Antibody substitutions against a PTS EIIA type-4 domain

A tyrosine at the end of a helix, flanked by a glutamate and a glycine, was the landmark of this site on a PTS EIIA type-4 domain-containing protein from the Terrabacteria group. The binder was an antibody Fv. All structures and outcomes here were computed, and none was tested at the bench.

Target: MSQVLIATHSTLAEGFASAIRFFKADADNVHFLNGYVATTEFERELREALEALPAGGPVVVCTDIPGGSVNQVAMRLAGEYGFLLVSGINMPLLLELAFEDDPTYETLAQTVASARAQLMLPLADIPAPEEPSAEEEGDEDEEEL

Starting Fv: VH: QVQLQESGPGLVAPSQSLSITCTVSGFSLSDHHMNWVRQPPGKGLEWLGMIDTKGTTSYNSALKSRLSISKDNSKSQVFLKMNSLHTDDTARYYCARLRLNHLAYWGQGTTLTVSS VL: DIVLTQSPASLSASVGETVTITCRASGNVSDVLAWYQQKQGKSPQLLVYYAFRLADGVPSRFSGSGSGTQYSLKINSLQPDDFGSYYCQHAYGGILTFGGGTKLEIK

Folding the sequences together gives this model.
Amino acid sequence: MSQVLIATHSTLAEGFASAIRFFKADADNVHFLNGYVATTEFERELREALEALPAGGPVVVCTDIPGGSVNQVAMRLAGEYGFLLVSGINMPLLLELAFEDDPTYETLAQTVASARAQLMLPLADIPAPEEPSAEEEGDEDEEEL
Amino acid sequence: QVQLQESGPGLVAPSQSLSITCTVSGFSLSDHHMNWVRQPPGKGLEWLGMIDTKGTTSYNSALKSRLSISKDNSKSQVFLKMNSLHTDDTARYYCARLRLNHLAYWGQGTTLTVSS
Amino acid sequence: DIVLTQSPASLSASVGETVTITCRASGNVSDVLAWYQQKQGKSPQLLVYYAFRLADGVPSRFSGSGSGTQYSLKINSLQPDDFGSYYCQHAYGGILTFGGGTKLEIK
């Protein structure tokens, strides 16, 4: 069984964990760390959270903002601990990770691509026709920028 | 720095019980999972069990009926108890600290001989 | 339960040679595999974790490789200090499992 550790600025991580447990009641493999709430010592808190994870299986750490301070600390610790790391998270990603027993970088790349596609505009009712001509025509029409 | 030191009785008669203590320093037992591993003379490593940060235990299934692992966080001590000793339990006994999925820190070990 | 089978059980090599030790798992271990070195009369020491990553202080002549069920430890330019036993290890569901070991003797 894999372990998923969600780490964010503020209580966003706890909110994600709560939402996941709404869909998967026994999500014992999902953990959270609310950064910069109890202390400003985020690196120490992340180390403690990692060391407390149940043993056995791959570890995936999920951070809120790519390049933000939480993600920067997680990137340094990934070099030390060897866990898999994802940033810019959403609910479709986290739900899929909660059910995945054997994540690898290959499977994670597919999960991220799928989750990215689910950040979308539901009311954009333009059929997926070949719009490259429309977009290219728009670019050509905007040459007068 | 991180230190782990095992201590035990050295020699025990068959059918009696073993109690080995691992004393740690440089970290808190509330923050790390601790493991017991043994090695019979001339043989390989055998994992015995683990106690997690919350005191929950897991054991080698072949030995589970005879093993008990506990700890005292305030004394920085982890305990291994084994009942109904056989001569086959003669081994060096190690405690080790887990880092995610591997044992990054080991004690020096203590030798137990089970003999009449 | 995952069973780890190491080969060879023992081997002899000369200083300066390159040796490879293998660990085969009975099922996919998803790179959750560590290697330990144990010198005669000493405690085991972590060499490699997550199949590929060298522990602190381990020389770069050690390397781990593999995927799925087949993993290897390679020692380039063998030194006298490399004599000892080598163990692979996997963790799953709160259980740790060791391979049977490989004894490396320096000629």

Numbering ran sequentially along each chain, without an antibody scheme. At the start, CDR-H3 lay against target Y81 and the loop containing A55, G56 and G57, with the light chain alongside. Each step was built on the running best and compared with it.

Step 1 changed heavy-chain N to L at position 101 and light-chain Y to F at position 49. The pair made for a much worse predicted binder. N101, in CDR-H3, had hydrogen-bonded to the backbone of target G56 and G57, while framework Y49 bonded to the E80 backbone and packed against Y81. Neither replacement had a polar side-chain group, which may explain why no reliable pose emerged.

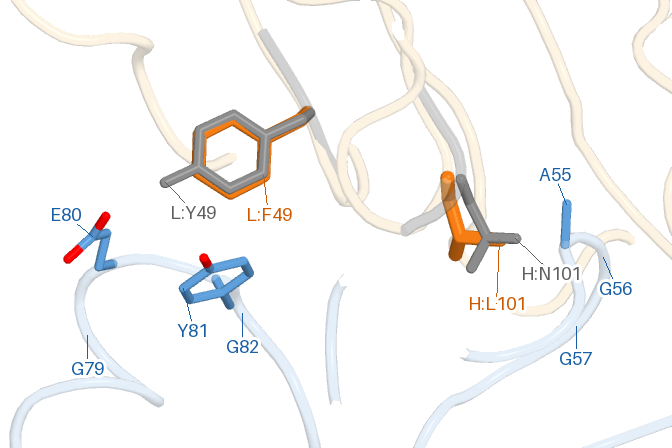
Heavy-chain N101L and light-chain Y49F overlaid on the earlier pose near target G56, G57, E80 and Y81, with old side chains gray, new ones orange and target residues blue. Dashes in these pictures mark polar contacts in a single prediction; a bond that most other predictions lack is treated as absent in the text.

Step 2 paired heavy-chain L to R at position 100 with light-chain G to S at position 94. The computed verdict was a badly impaired binder. L100 had rested among target L50, V59 and Y81, a hydrophobic patch likely to resist a charge. G94, in CDR-L3, had bonded to target A55 backbone to backbone, an interaction serine could in principle retain. The variant could not be placed with confidence.

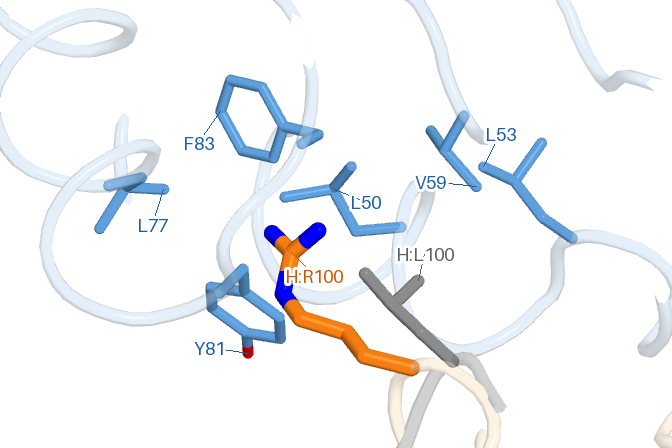
Heavy-chain L100R overlaid on the earlier pose near target L50, V59 and Y81.

Step 3 took heavy-chain H to Y at position 33 and light-chain Y to N at position 49. Per the model, affinity probably fell sharply. H33, in CDR-H1, had packed on target A52 and bonded to the backbone of A52 and L53. The pose became uncertain. Tyrosine may have been too long there, and asparagine too short to replace Y49 against target E80 and Y81.

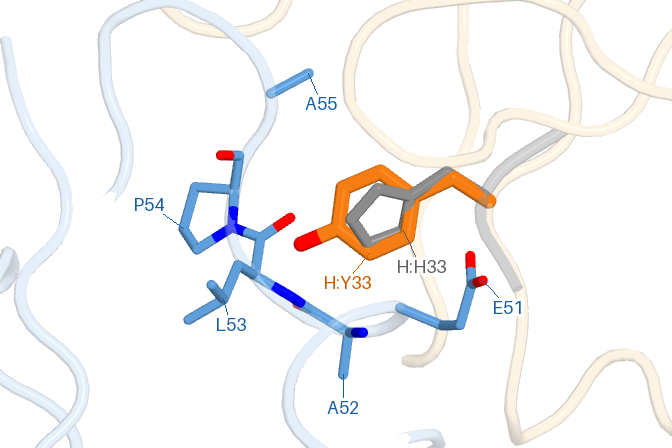
Heavy-chain H33Y overlaid on the earlier pose beside target A52 and L53.

Step 4 combined heavy-chain H to Y at position 33 with N to W at position 101. As a result, predicted affinity decreased steeply. Both original side chains had hydrogen-bonded to target backbone, and bulkier rings plausibly could not match that geometry. No dependable pose remained, though neither substitution could be blamed alone.

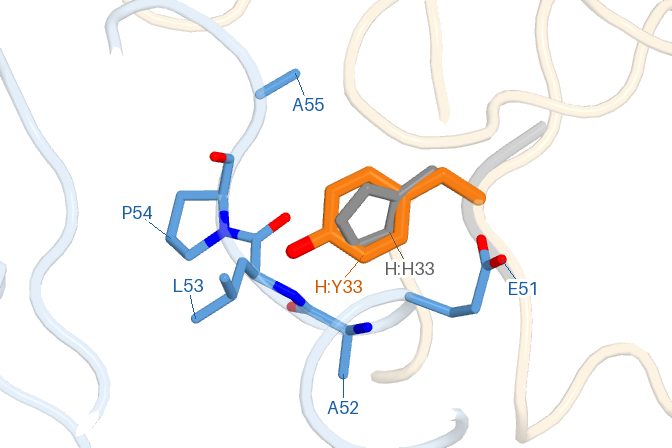
Heavy-chain H33Y overlaid on the earlier pose near target E51, A52 and L53.

Step 5 changed heavy-chain D to Q at position 31 and L to V at position 98. These made for a far worse binder in the model, with no settled pose. D31, in CDR-H1, had sat near the like charge of target E48, so neutralizing it might have been expected to help. Any benefit was perhaps outweighed by shortening L98, which had packed on target A55 from CDR-H3.

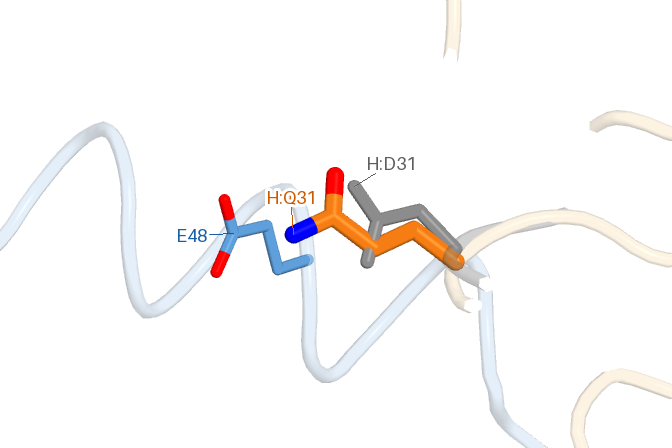
Heavy-chain D31Q overlaid on the earlier pose near target E48.

Step 6 introduced heavy-chain R to F at position 99 and L to K at position 100. The predicted verdict was severe impairment. R99 had formed a salt bridge with target E80 and packed against E80 and Y81. The variant, which had no trustworthy pose, effectively moved the positive charge from the glutamate to the hydrophobic patch, probably suiting neither.

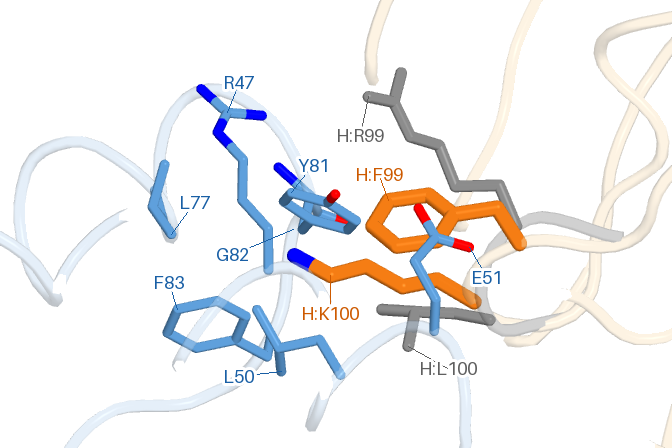
Heavy-chain R99F and L100K overlaid on the earlier pose near target L50, E51, Y81 and F83.

Step 7 changed heavy-chain M to W at position 50 and R to K at position 99. Per the model, this probably lowered affinity. M50, in CDR-H2, had packed on target A55. Lysine preserved the charge that had paired with target E80, so the rigid bulk of tryptophan seemed the likelier problem, but the pose was too uncertain to tell.

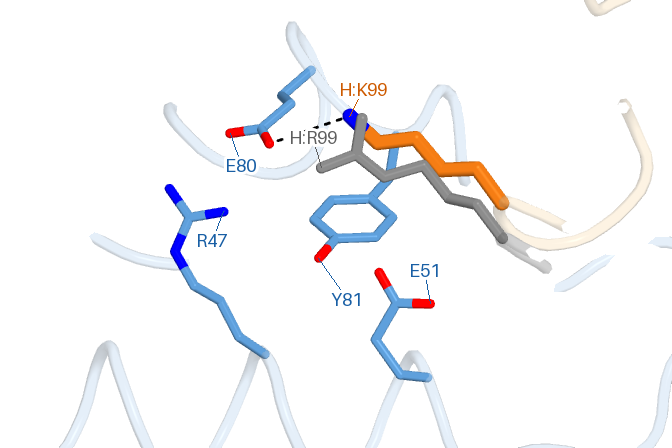
Heavy-chain R99K near target E51, E80 and Y81.

Step 8 made the light-chain substitutions S to Q at position 30 and Y to F at position 92. Computed affinity dropped greatly as a result. S30, in CDR-L1, had hydrogen-bonded to target D102, whereas Y92, in CDR-L3, only grazed M1, G56 and G57. Glutamine may have overreached the serine's partner, but these contacts did not fully explain the loss of a reliable pose.

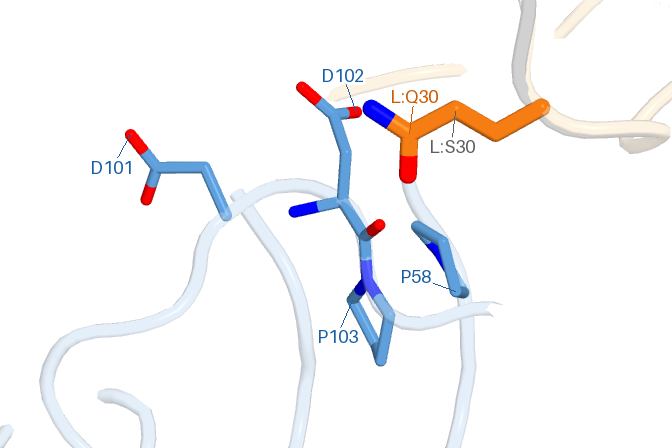
Light-chain S30Q overlaid on the earlier pose near target P58 and D102.

Step 9 changed heavy-chain H to F at position 32 and L to S at position 98. They made for a much poorer predicted binder, with no convincing placement. H32, in CDR-H1, had lain against target E51, and L98 against A55. Phenylalanine offered the glutamate no polar partner, and serine, like valine earlier, may have been too short to cover the alanine.

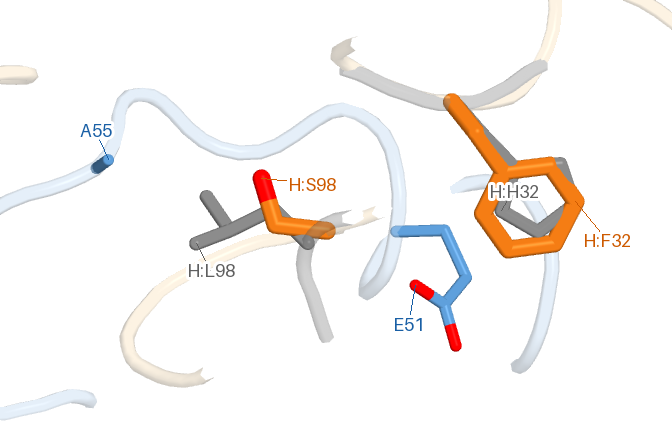
Heavy-chain H32F and L98S overlaid on the earlier pose beside target E51 and A55.

Step 10 changed light-chain Y to Q at position 50 and G to N at position 93. The modelled verdict was an improved binder. Q50, in CDR-L2, packed on target G82 as the tyrosine had. G93, in CDR-L3, had only brushed target A55 and G56, but N93 hydrogen-bonded to the M1 backbone and bonded backbone to backbone with G56. These bonds plausibly supplied the gain, although the substitutions were not separated. Both entered the running best.

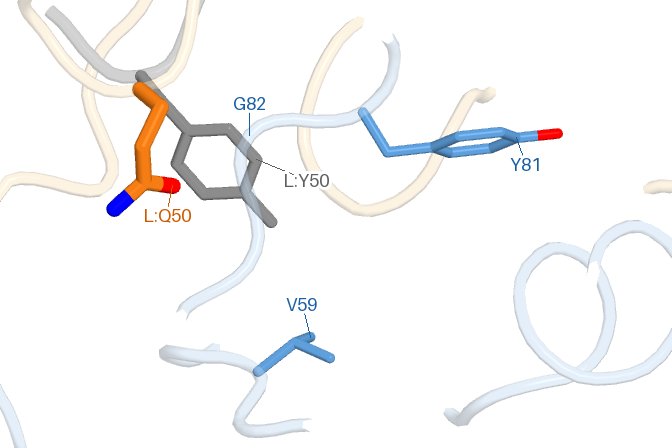
Light-chain Y50Q near target Y81 and G82.

Step 11 took heavy-chain L to M at position 100 and N to M at position 101. Per the model, affinity probably declined steeply, and the pose was no longer credible. L100 had been packing against target L50, V59, Y81 and F83. Methionine kept that position hydrophobic, but at 101 it lacked the amide suited to the backbone of target G56 and G57, a shortcoming shared with leucine and tryptophan.

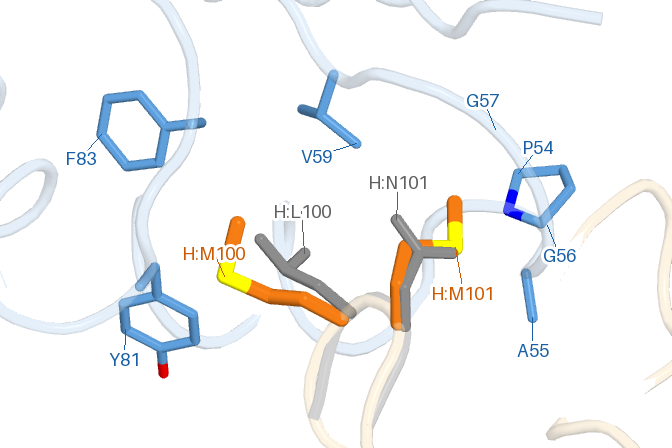
Heavy-chain L100M and N101M overlaid on the earlier pose near target G56, G57, V59 and Y81.

Step 12 paired heavy-chain R to Y at position 99 with light-chain N to K at position 28. As a result, expected affinity fell a long way. In the running best, R99 formed salt bridges with target E51 and E80 and packed on Y81. The variant adopted a different pose, with Y99 against target E48. N28, in CDR-L1, had only skimmed target D102, and K28 found no lasting partner. Losing the charge at 99 probably removed an anchor.

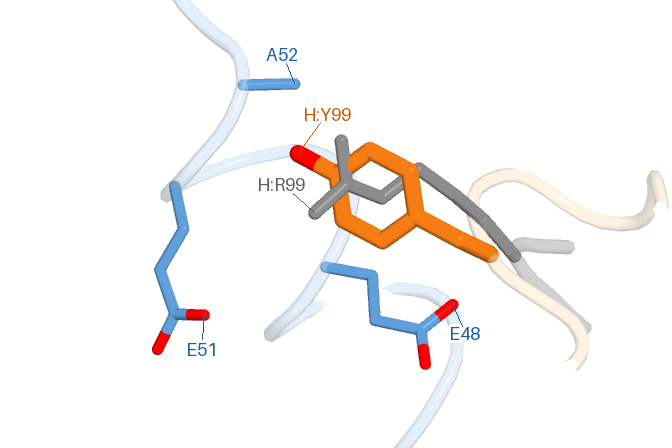
Heavy-chain R99Y near target E48, E51 and A52, with the old binder overlaid on the new pose.

Step 13 changed heavy-chain H to Y at position 102 and light-chain R to F at position 53. The pair made for a far better predicted binder. R53, in CDR-L2, had packed on target G82, while F53 covered both G79 and G82, perhaps because glycines leave backbone open to a flat ring. H102, in CDR-H3, had made marginal contact with target Y81, and Y102 made no steady contact. Heavy-chain R99 also lost its salt bridge with E80, so the contacts explained the size of the gain only partly. Both substitutions were carried forward.

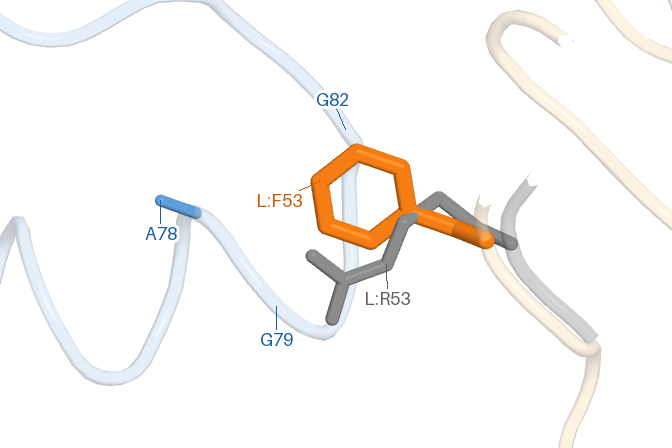
Light-chain R53F beside target A78, G79 and G82.

Step 14 combined heavy-chain R to K at position 99 with light-chain G to Q at position 94. The computed verdict was improvement. R99 had by then been bonding to the backbone of target E80 and packing on Y81. K99 packed on both and restored the salt bridge, a plausible source of the gain. Q94 retained the glycine's backbone bond with target A55. Both were kept, and their tolerance here cast suspicion on heavy-chain W50 in step 7 and R100 in step 2, although the backgrounds differed.

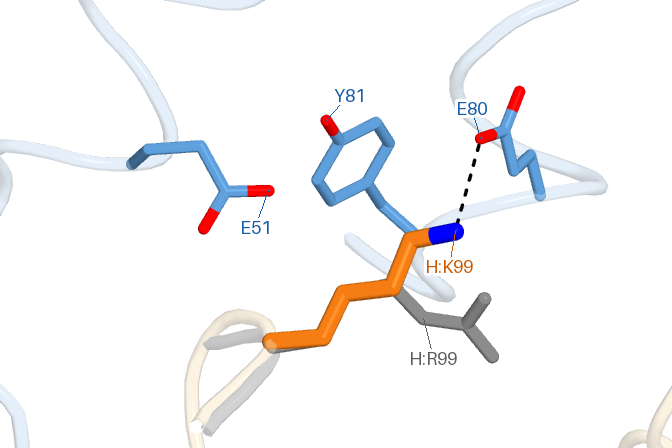
Heavy-chain R99K near target E51, E80 and Y81.

The step 14 design was the best overall, with a confidently modelled interface and a predicted outcome far better than the start. It carried heavy-chain K99 and Y102 and light-chain Q50, F53, N93 and Q94.

Final Fv: VH: QVQLQESGPGLVAPSQSLSITCTVSGFSLSDHHMNWVRQPPGKGLEWLGMIDTKGTTSYNSALKSRLSISKDNSKSQVFLKMNSLHTDDTARYYCARLKLNYLAYWGQGTTLTVSS VL: DIVLTQSPASLSASVGETVTITCRASGNVSDVLAWYQQKQGKSPQLLVYQAFFLADGVPSRFSGSGSGTQYSLKINSLQPDDFGSYYCQHAYNQILTFGGGTKLEIK

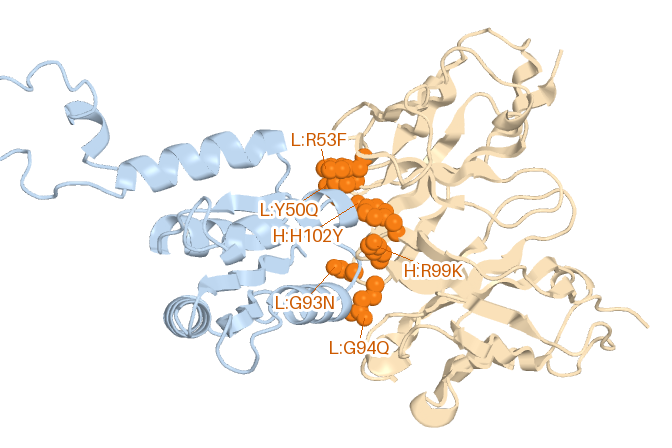
The final complex, with the target pale blue, the binder pale orange and side chains that differ from the start as orange spheres.

The predictions favored a CDR-H3 with three neighboring roles: a positive side chain at heavy-chain 99 for target E80, leucine at 100 for L50, V59, Y81 and F83, and asparagine at 101 for the G56 and G57 backbone. Heavy-chain histidines at 32 and 33 supplied hydrogen bonds around target E51 and L53, with M50 covering A55. On the light chain, the favored design had tyrosine at 49, glutamine at 50 and phenylalanine at 53 along target G79 to G82, a small serine at 30 for D102, and N93 and Q94 bonding to backbone at M1, G56 and A55.

The predictions disfavored variants with a charge at heavy-chain 100, an aromatic at 99, a hydrophobic residue at 101, a shorter side chain at 98 or a larger ring at 33 or 50, as well as those replacing light-chain Y49 or S30. Because substitutions always came in pairs, each of these preferences remained an inference.